Tuning a helical minibinder against a DUF1653 protein

The starting design is a four-helix minibinder that the model cannot place reliably on its target, a DUF1653 domain-containing protein from Rhabditida. Every structure and binding change here comes from computation, not measurement.

Target: MEQLQKAALKVLEEAKRDEELHSVACNMQKQPGRIYHLYQRKDGYRYFSLLCPDEWGKEEKRKEYVASYRLEPDRSWTPTSEIVKRDLQFRSLDAFLKQPPFKIE

Starting binder: SDDDLQKILIIFIEFILRFLLRNGESIEAARSLIEQAAKMSSIDEIADLLEDAMEKSGISEKDRKELSAIIRKFKKQQ

Computed backbone of the complex, before any changes:
């Protein structure tokens, strides 16, 4: 049960982050499945861009860069470092749902 | 194994929580639900808690029935 509570509390922290990320300025209509790069200026102003720091080609953008996220179809945000884990989790659940009753060995 | 079923159960509970939050459940209500589930000792108790939460939420009857069917699958496996 301790592992379940820990995993569930992480979902709440992610939901809080998702609400914050949806308030971030973005000059374009966000599309599920796309990767967006979060930047924060020294004054605290945050914004998304499709361009990573190398694509901008400016040292200022490298300093402002915070993190990159994929927008999911359910409007949650997945850090790019966690995409493989998230996709494996959905694959595992989908496989379970399509099987007859699961047998425990 | 028990480990494999527990891993799938955790993923499913994370999915339900994300679904409830997307459908208007407050973070405070979801935290209360998690705290209640942490005191439970069986999958059957947790399943009943989740079904009650879905009935009280604003989710569609179609979605509730689909999620309830999945919960029954977990109860049968345990």
């Amino acid at each position: 049960m301790e592992q379940l509570q820990k995993a569930a509390l992480k979902v709440l922290e992610e939901a809080k982050r998702d609400e914050e990320l949806h308030s971030v300025a973005c000059n374009m209509q966000k599309q599920p499945g796309r990767i967006y790069h979060l930047y924060q200026r020294k004054d605290g102003y945050r914004y998304f861009s499709l361009l990573c720091p190398d694509e901008w080609g400016k040292e200022e953008k490298r300093k402002e860069y915070v993190a990159s996220y994929r927008l999911e179809p359910d409007r949650s945000w997945t850090p790019t470092s966690e995409i493989v884990k998230r996709d494996l989790q959905f694959r595992s659940l989908d496989a379970f749902l399509k099987q007859p009753p699961f047998k425990i060995e | 194994s028990d480990d494999d079923l527990q891993k799938i159960l955790i993923i499913f509970i994370e999915f339900i929580l994300r679904f409830l939050l997307r459908n208007g459940e407050s973070i405070e209500a979801a935290r209360s639900l998690i705290e209640q589930a942490a005191k439970m000792s069986s999958i059957d108790e947790i399943a009943d808690l989740l079904e009650d939460a879905m009935e009280k939420s604003g989710i569609s009857e179609k979605d509730r029935k689909e999620l309830s069917a999945i919960i029954r699958k977990f109860k049968k496996q345990q």

Each candidate edits the best binder so far, called the baseline, and is compared with it.

1. Do p.Glu14Leu in helix 1 and p.Ile34Asp in helix 2 leave predicted binding better or worse? Prediction: worse. One trades charge for hydrophobicity and the other does the reverse, but neither design docks reliably, so contacts offer no explanation.

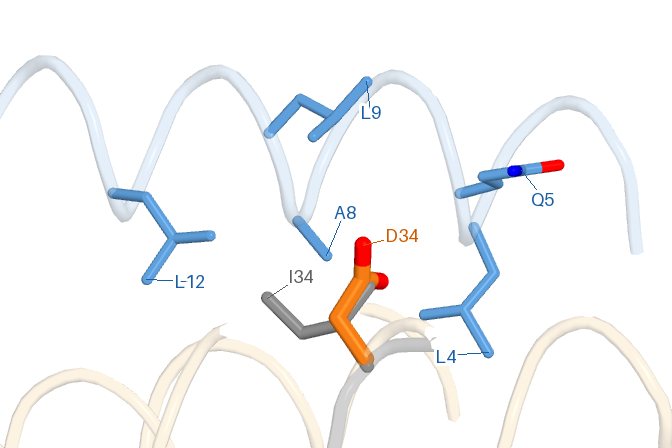
Edit p.Ile34Asp beside target Leu4, Gln5, Ala8, Leu9 and Leu12, with the old side chain gray, the new orange and the target blue. In every panel, a dashed line is a polar contact in that particular model; the text counts only contacts that most of the models share.

2. Are p.Asp2Asn in helix 1 and p.Ile34Thr likely to strengthen binding? Prediction: no, they probably weaken it. Placement remains uncertain, though this is another setback that makes binder position 34 more polar.

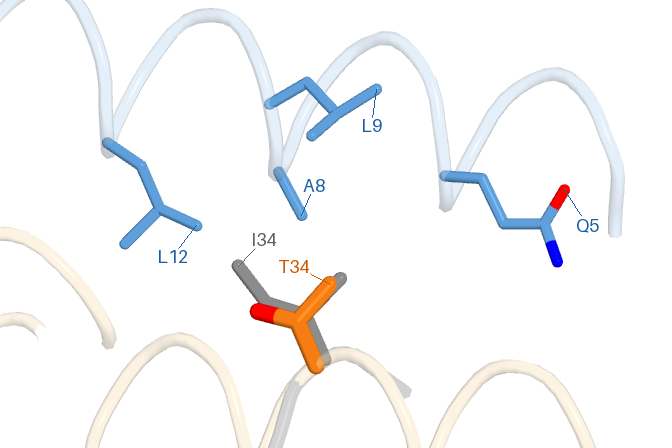
Edit p.Ile34Thr beside target Gln5, Ala8, Leu9 and Leu12.

3. Do p.Leu21Tyr in helix 1 and p.Gln77Asp in helix 4 make the modelled binder stickier? Prediction: no, less sticky. They add an aromatic ring and a negative charge, with no dependable pose to show which matters.

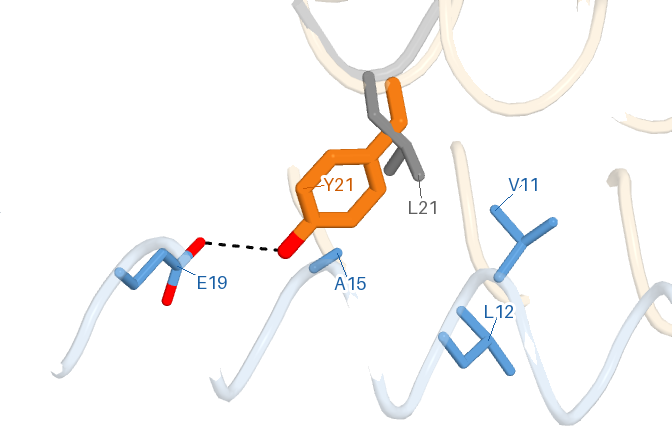
Edit p.Leu21Tyr beside target Val11, Leu12, Ala15 and Glu19.

4. Is the candidate with p.Ser1His, p.Ile10Arg, p.Phe15Glu and p.Ser42Asp expected to be stronger, weaker or unchanged? Prediction: weaker. Both serines sit in loops, while helix 1 swaps two hydrophobic residues for charges. That may cost a packing surface, but docking remains unresolved.

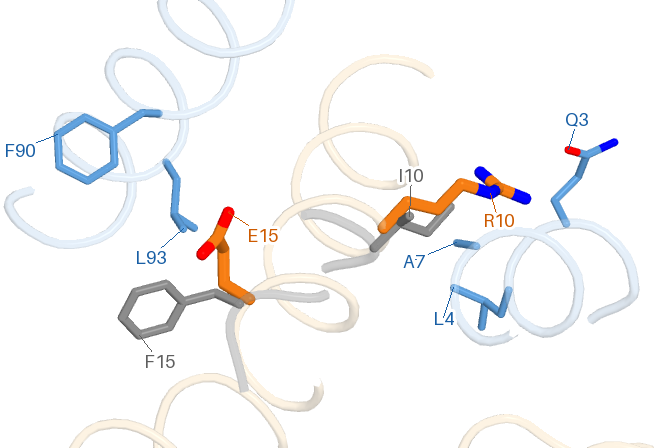
Edits p.Ile10Arg and p.Phe15Glu with target Gln3, Leu4, Ala7, Phe90 and Leu93.

5. Is the candidate with p.Glu14Gln and p.Ile27Lys worth pursuing? Prediction: yes, it should bind better, and it becomes the baseline. A defined pose emerges. Binder Gln14 packs against target Ala7 and Val11 and hydrogen-bonds to the Ala7 backbone; its amide can donate a hydrogen bond, which charged glutamate cannot. Binder Lys27, in helix 2, only grazes target Glu19. Either edit could be responsible.

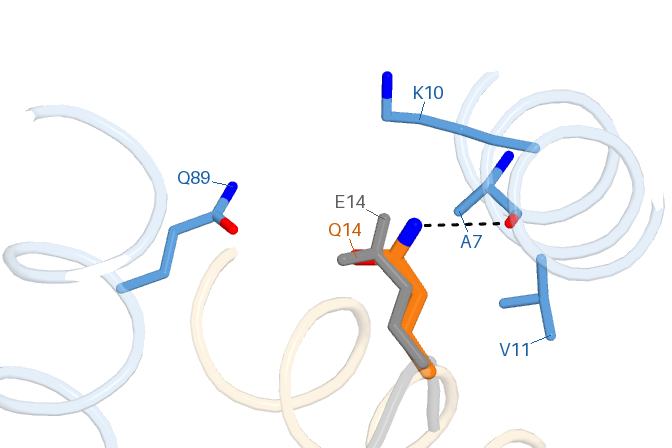
Edit p.Glu14Gln beside target Ala7, Lys10, Val11 and Gln89.

6. Are p.Ser41Gly and p.Ile70Lys an upgrade? Prediction: no, a large downgrade. In the baseline, the binder's loop residue Ser41 brushes target Met1, and its Ile70, in helix 4, rests against target Leu97. The candidate no longer docks reliably. Glycine may loosen the loop, or lysine may disturb the packing.

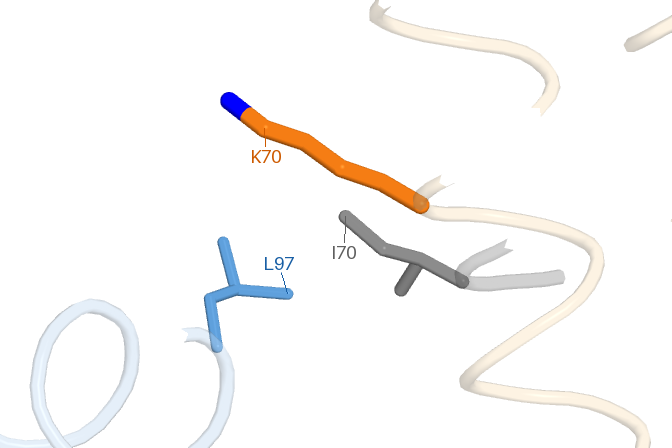
Edit p.Ile70Lys beside target Leu97.

7. Do p.Asp4Met, p.Ile8Met, p.Glu35Asp and p.Ile70Lys leave predicted binding better or worse? Prediction: better, and all four carry forward. In binder helix 1, flexible Met8 reaches target Ser92 as well as Phe96, which isoleucine already touched. Position 4 still makes no lasting contact, and position 35 shifts a faint touch from target Leu12 to Gln5. Binder Lys70 keeps the contact with target Leu97, so lysine is tolerable there in this company. Binder Ile10, Lys27 and Arg31 also gain packing, while Leu17 loses some.

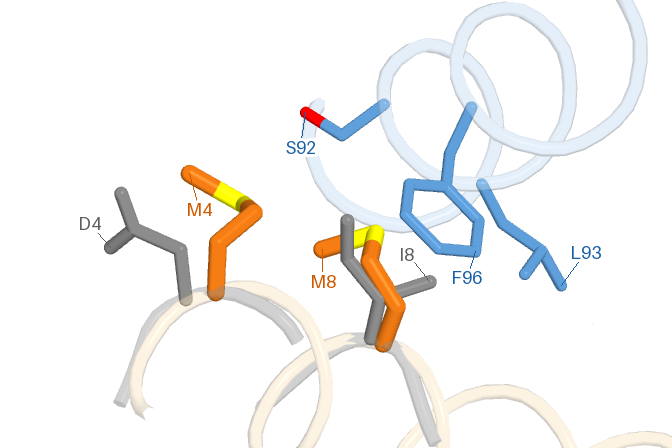
Edits p.Ile8Met and p.Asp4Met with target Ser92, Leu93 and Phe96.

8. Are p.Arg18Met, p.Lys27Met, p.Asp35Asn and p.Lys73Gly likely to strengthen binding? Prediction: no, they probably weaken it greatly. The baseline's Arg18 and Lys27 form salt bridges with target Glu14 and Glu19, its Lys73 packs against target Leu97 and hydrogen-bonds to that backbone, and its Asp35 skims target Gln5. The pose becomes uncertain, plausibly because methionine cannot replace either charge pairing.

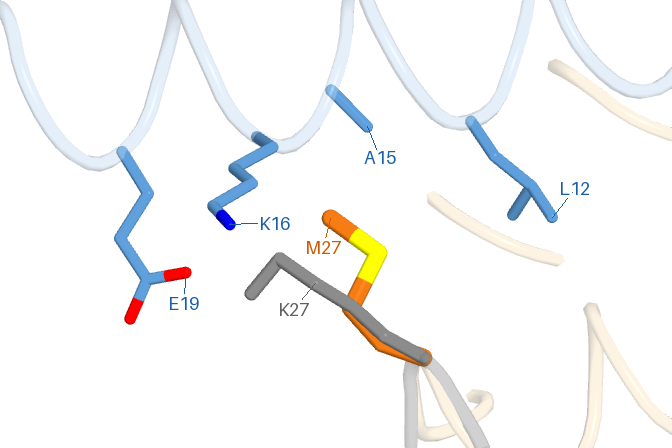
Edit p.Lys27Met beside target Leu12, Ala15, Lys16 and Glu19.

9. Do p.Leu5Glu, p.Arg22Lys, p.Ile46Val and p.Lys76Gln make the modelled binder stickier? Prediction: no, far less sticky. Binder position 5 loses target Phe96, a ring better suited to leucine than to a carboxylate. Position 22 loses its hydrogen bond to the target's Asp74 backbone. Shorter Val46, in binder helix 3, scarcely reaches target Met1, and position 76 trades packing against target Pro101 for a brush with Ile104. These losses apparently outweigh new packing around target Leu93.

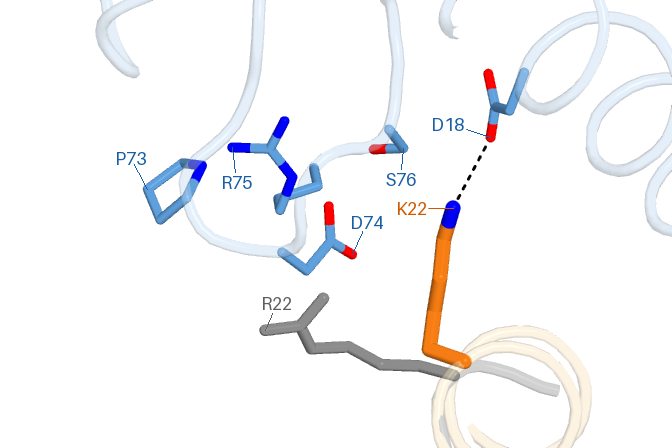
Edit p.Arg22Lys beside target Asp18, Pro73, Asp74, Arg75 and Ser76.

10. Is the candidate with p.Gln14Lys and p.Ile34Asn expected to be stronger, weaker or unchanged? Prediction: much weaker, with no trustworthy placement. The baseline's Gln14 bonds to the target's Ala7 backbone, and its Ile34 nestles among target Gln5, Ala8, Leu9 and Leu12. That largely hydrophobic patch could explain why aspartate, threonine and asparagine all appear in setbacks, although none is tested alone.

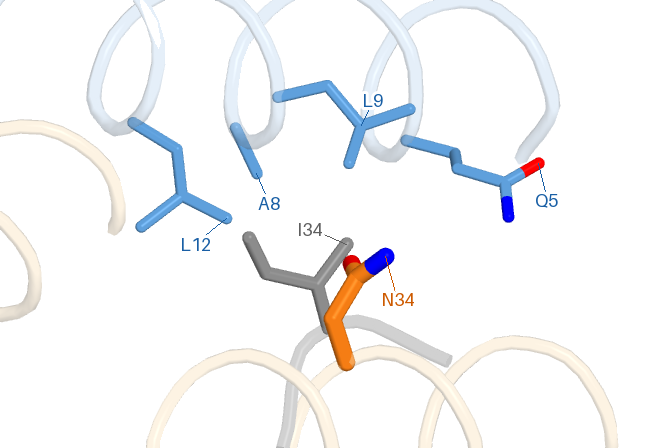
Edit p.Ile34Asn, laid onto the baseline's pose, beside target Gln5, Ala8, Leu9 and Leu12.

11. Is the candidate with p.Ala38Arg and p.Lys70Glu worth pursuing? Prediction: no, it should bind far worse. The baseline's Ala38, in helix 2, fits against target Gln5, and its Lys70 against target Leu97; now the model cannot settle on a pose. Arginine may be too bulky, and glutamate may be repelled by target Asp94.

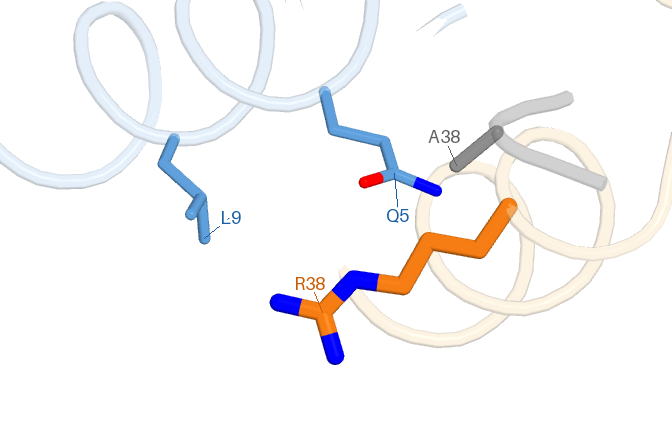
Edit p.Ala38Arg beside target Gln5 and Leu9.

12. Are p.Phe12Leu, p.Phe15Ile, p.Lys73Gln and p.Phe74Leu an upgrade? Prediction: no, more of a sidegrade, so the baseline stays. Binder positions 12 and 15 still pack against target Leu93 and Phe90, suggesting that rings are not essential. Position 73 loses its hydrogen bond, and position 74 loses target Leu93 but keeps Phe96 and Leu97. New packing by binder Met4 and Met8, plus a salt bridge from Lys70 to target Asp94, may compensate.

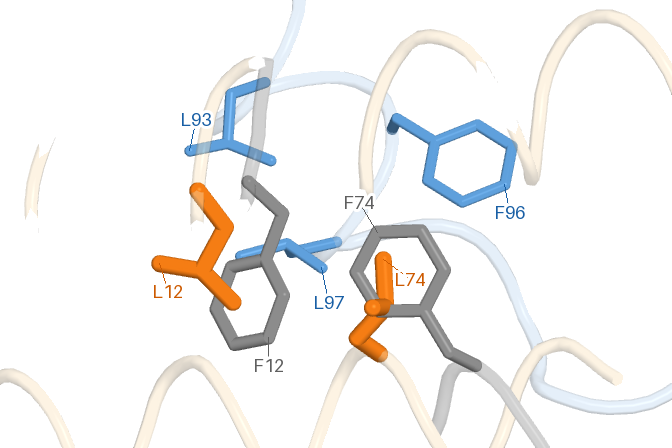
Edits p.Phe74Leu and p.Phe12Leu with target Leu93, Phe96 and Leu97.

13. Do p.Phe12Met and p.Leu21Thr leave predicted binding better or worse? Prediction: worse. Binder Met12 retains target Leu93, but Thr21 only skims target Leu12, which leucine packed against, and Ala15. Binder Lys27, Arg31 and Ala38 lose contacts too, despite gains along helix 1. Short, polar threonine may leave this side underpacked.

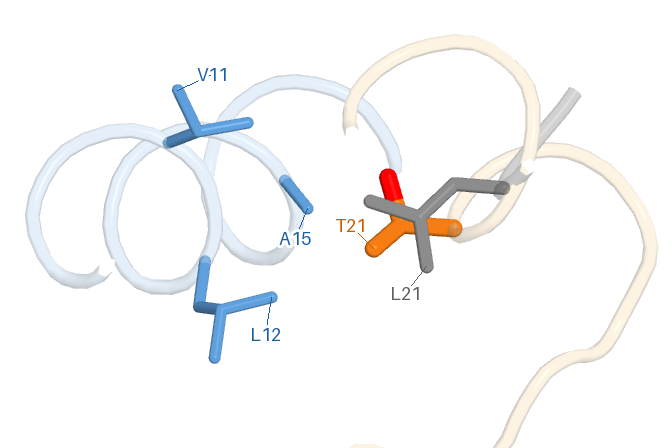
Edit p.Leu21Thr beside target Val11, Leu12 and Ala15.

14. Are p.Phe15Gln and p.Arg22Gly likely to strengthen binding? Prediction: yes, likely, and both join the baseline. Binder Gln15 still lies against target Phe90. Position 22 gives up its contacts with target Asp74, and glycine's backbone hydrogen-bonds to target Arg75 instead. Binder Met4, Met8 and Arg18 gain packing, while Ile34 loses target Leu9. Dropping the long side chain, which lysine retains, may let the helix end settle closer.

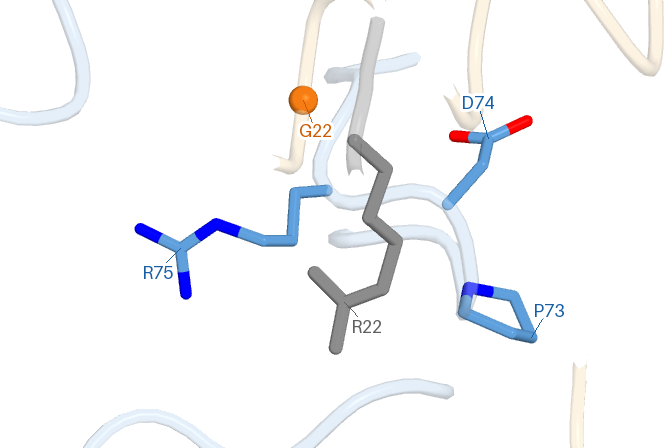
Edit p.Arg22Gly beside target Pro73, Asp74 and Arg75.

15. Do p.Phe12Gly, p.Lys27Tyr, p.Met40Tyr and p.Lys70Tyr make the modelled binder stickier? Prediction: no, far less sticky. Binder Gly12 hardly reaches target Leu93, and loop position 40 loses its faint touch on target Met1. Binder Tyr27 and Tyr70 still pack, but the salt bridges to target Glu19 and Asp94 vanish. Aromatic bulk seems a poor substitute for charge, though glycine may also destabilize helix 1.

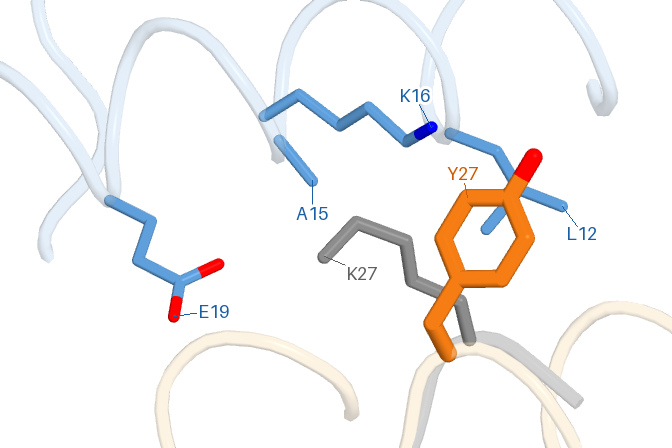
Edit p.Lys27Tyr beside target Leu12, Ala15, Lys16 and Glu19.

16. Is the candidate with p.Ile13Val and p.Ala30Val expected to be stronger, weaker or unchanged? Prediction: stronger, and both edits stay. Binder Val13, in helix 1, keeps isoleucine's contact with target Leu4. In helix 2, Val30 packs against target Leu12, which alanine only grazed, and Ile34 regains target Leu9. Filling that gap is a plausible cause, though the edits are not separated.

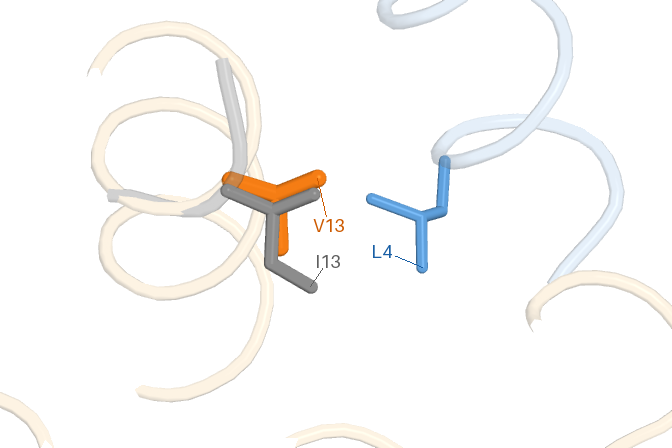
Edit p.Ile13Val beside target Leu4.

Candidate 16 is the best overall, with a confidently modelled interface and far better predicted binding than the start. It accumulates the edits of candidates 5, 7, 14 and 16.

Final binder: SDDMLQKMLIIFVQQILRFLLGNGESKEAVRSLIDQAAKMSSIDEIADLLEDAMEKSGISEKDRKELSAKIRKFKKQQ

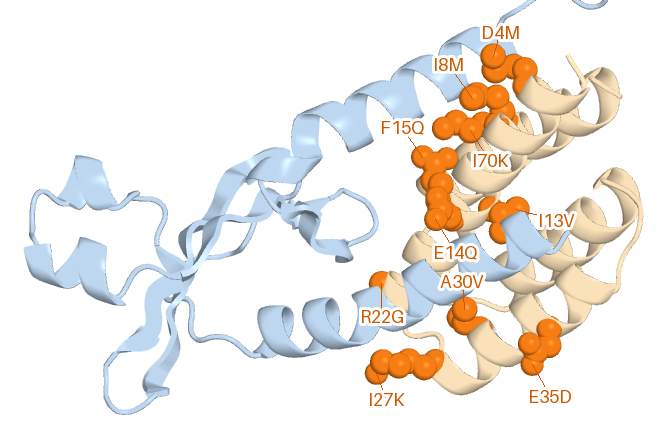
The final complex, with the target pale blue, the binder pale orange and side chains changed from the start as orange spheres.

The predictions favor hydrophobic cover on two helical patches of the target. Binder Val13, Leu17, Val30 and Ile34 meet the patch formed by target Leu4, Ala8, Leu9 and Leu12. Binder Met4, Leu5, Met8, Ile11, Phe12 and Phe74 meet target Leu93, Phe96 and Leu97. Around these, the favored design has positive side chains at 18, 27 and 70 for target Glu14, Glu19 and Asp94, and a neutral hydrogen-bond donor at 14 for the target's Ala7 backbone. It carries glutamine at 15, glycine at 22 and a small residue at 38.

The predictions argue against polar residues at binder positions 5 and 34, threonine or tyrosine at 21, glycine at 12, arginine at 38, and removing or reversing the paired charges. Because edits always come in groups, each single-position preference remains an inference.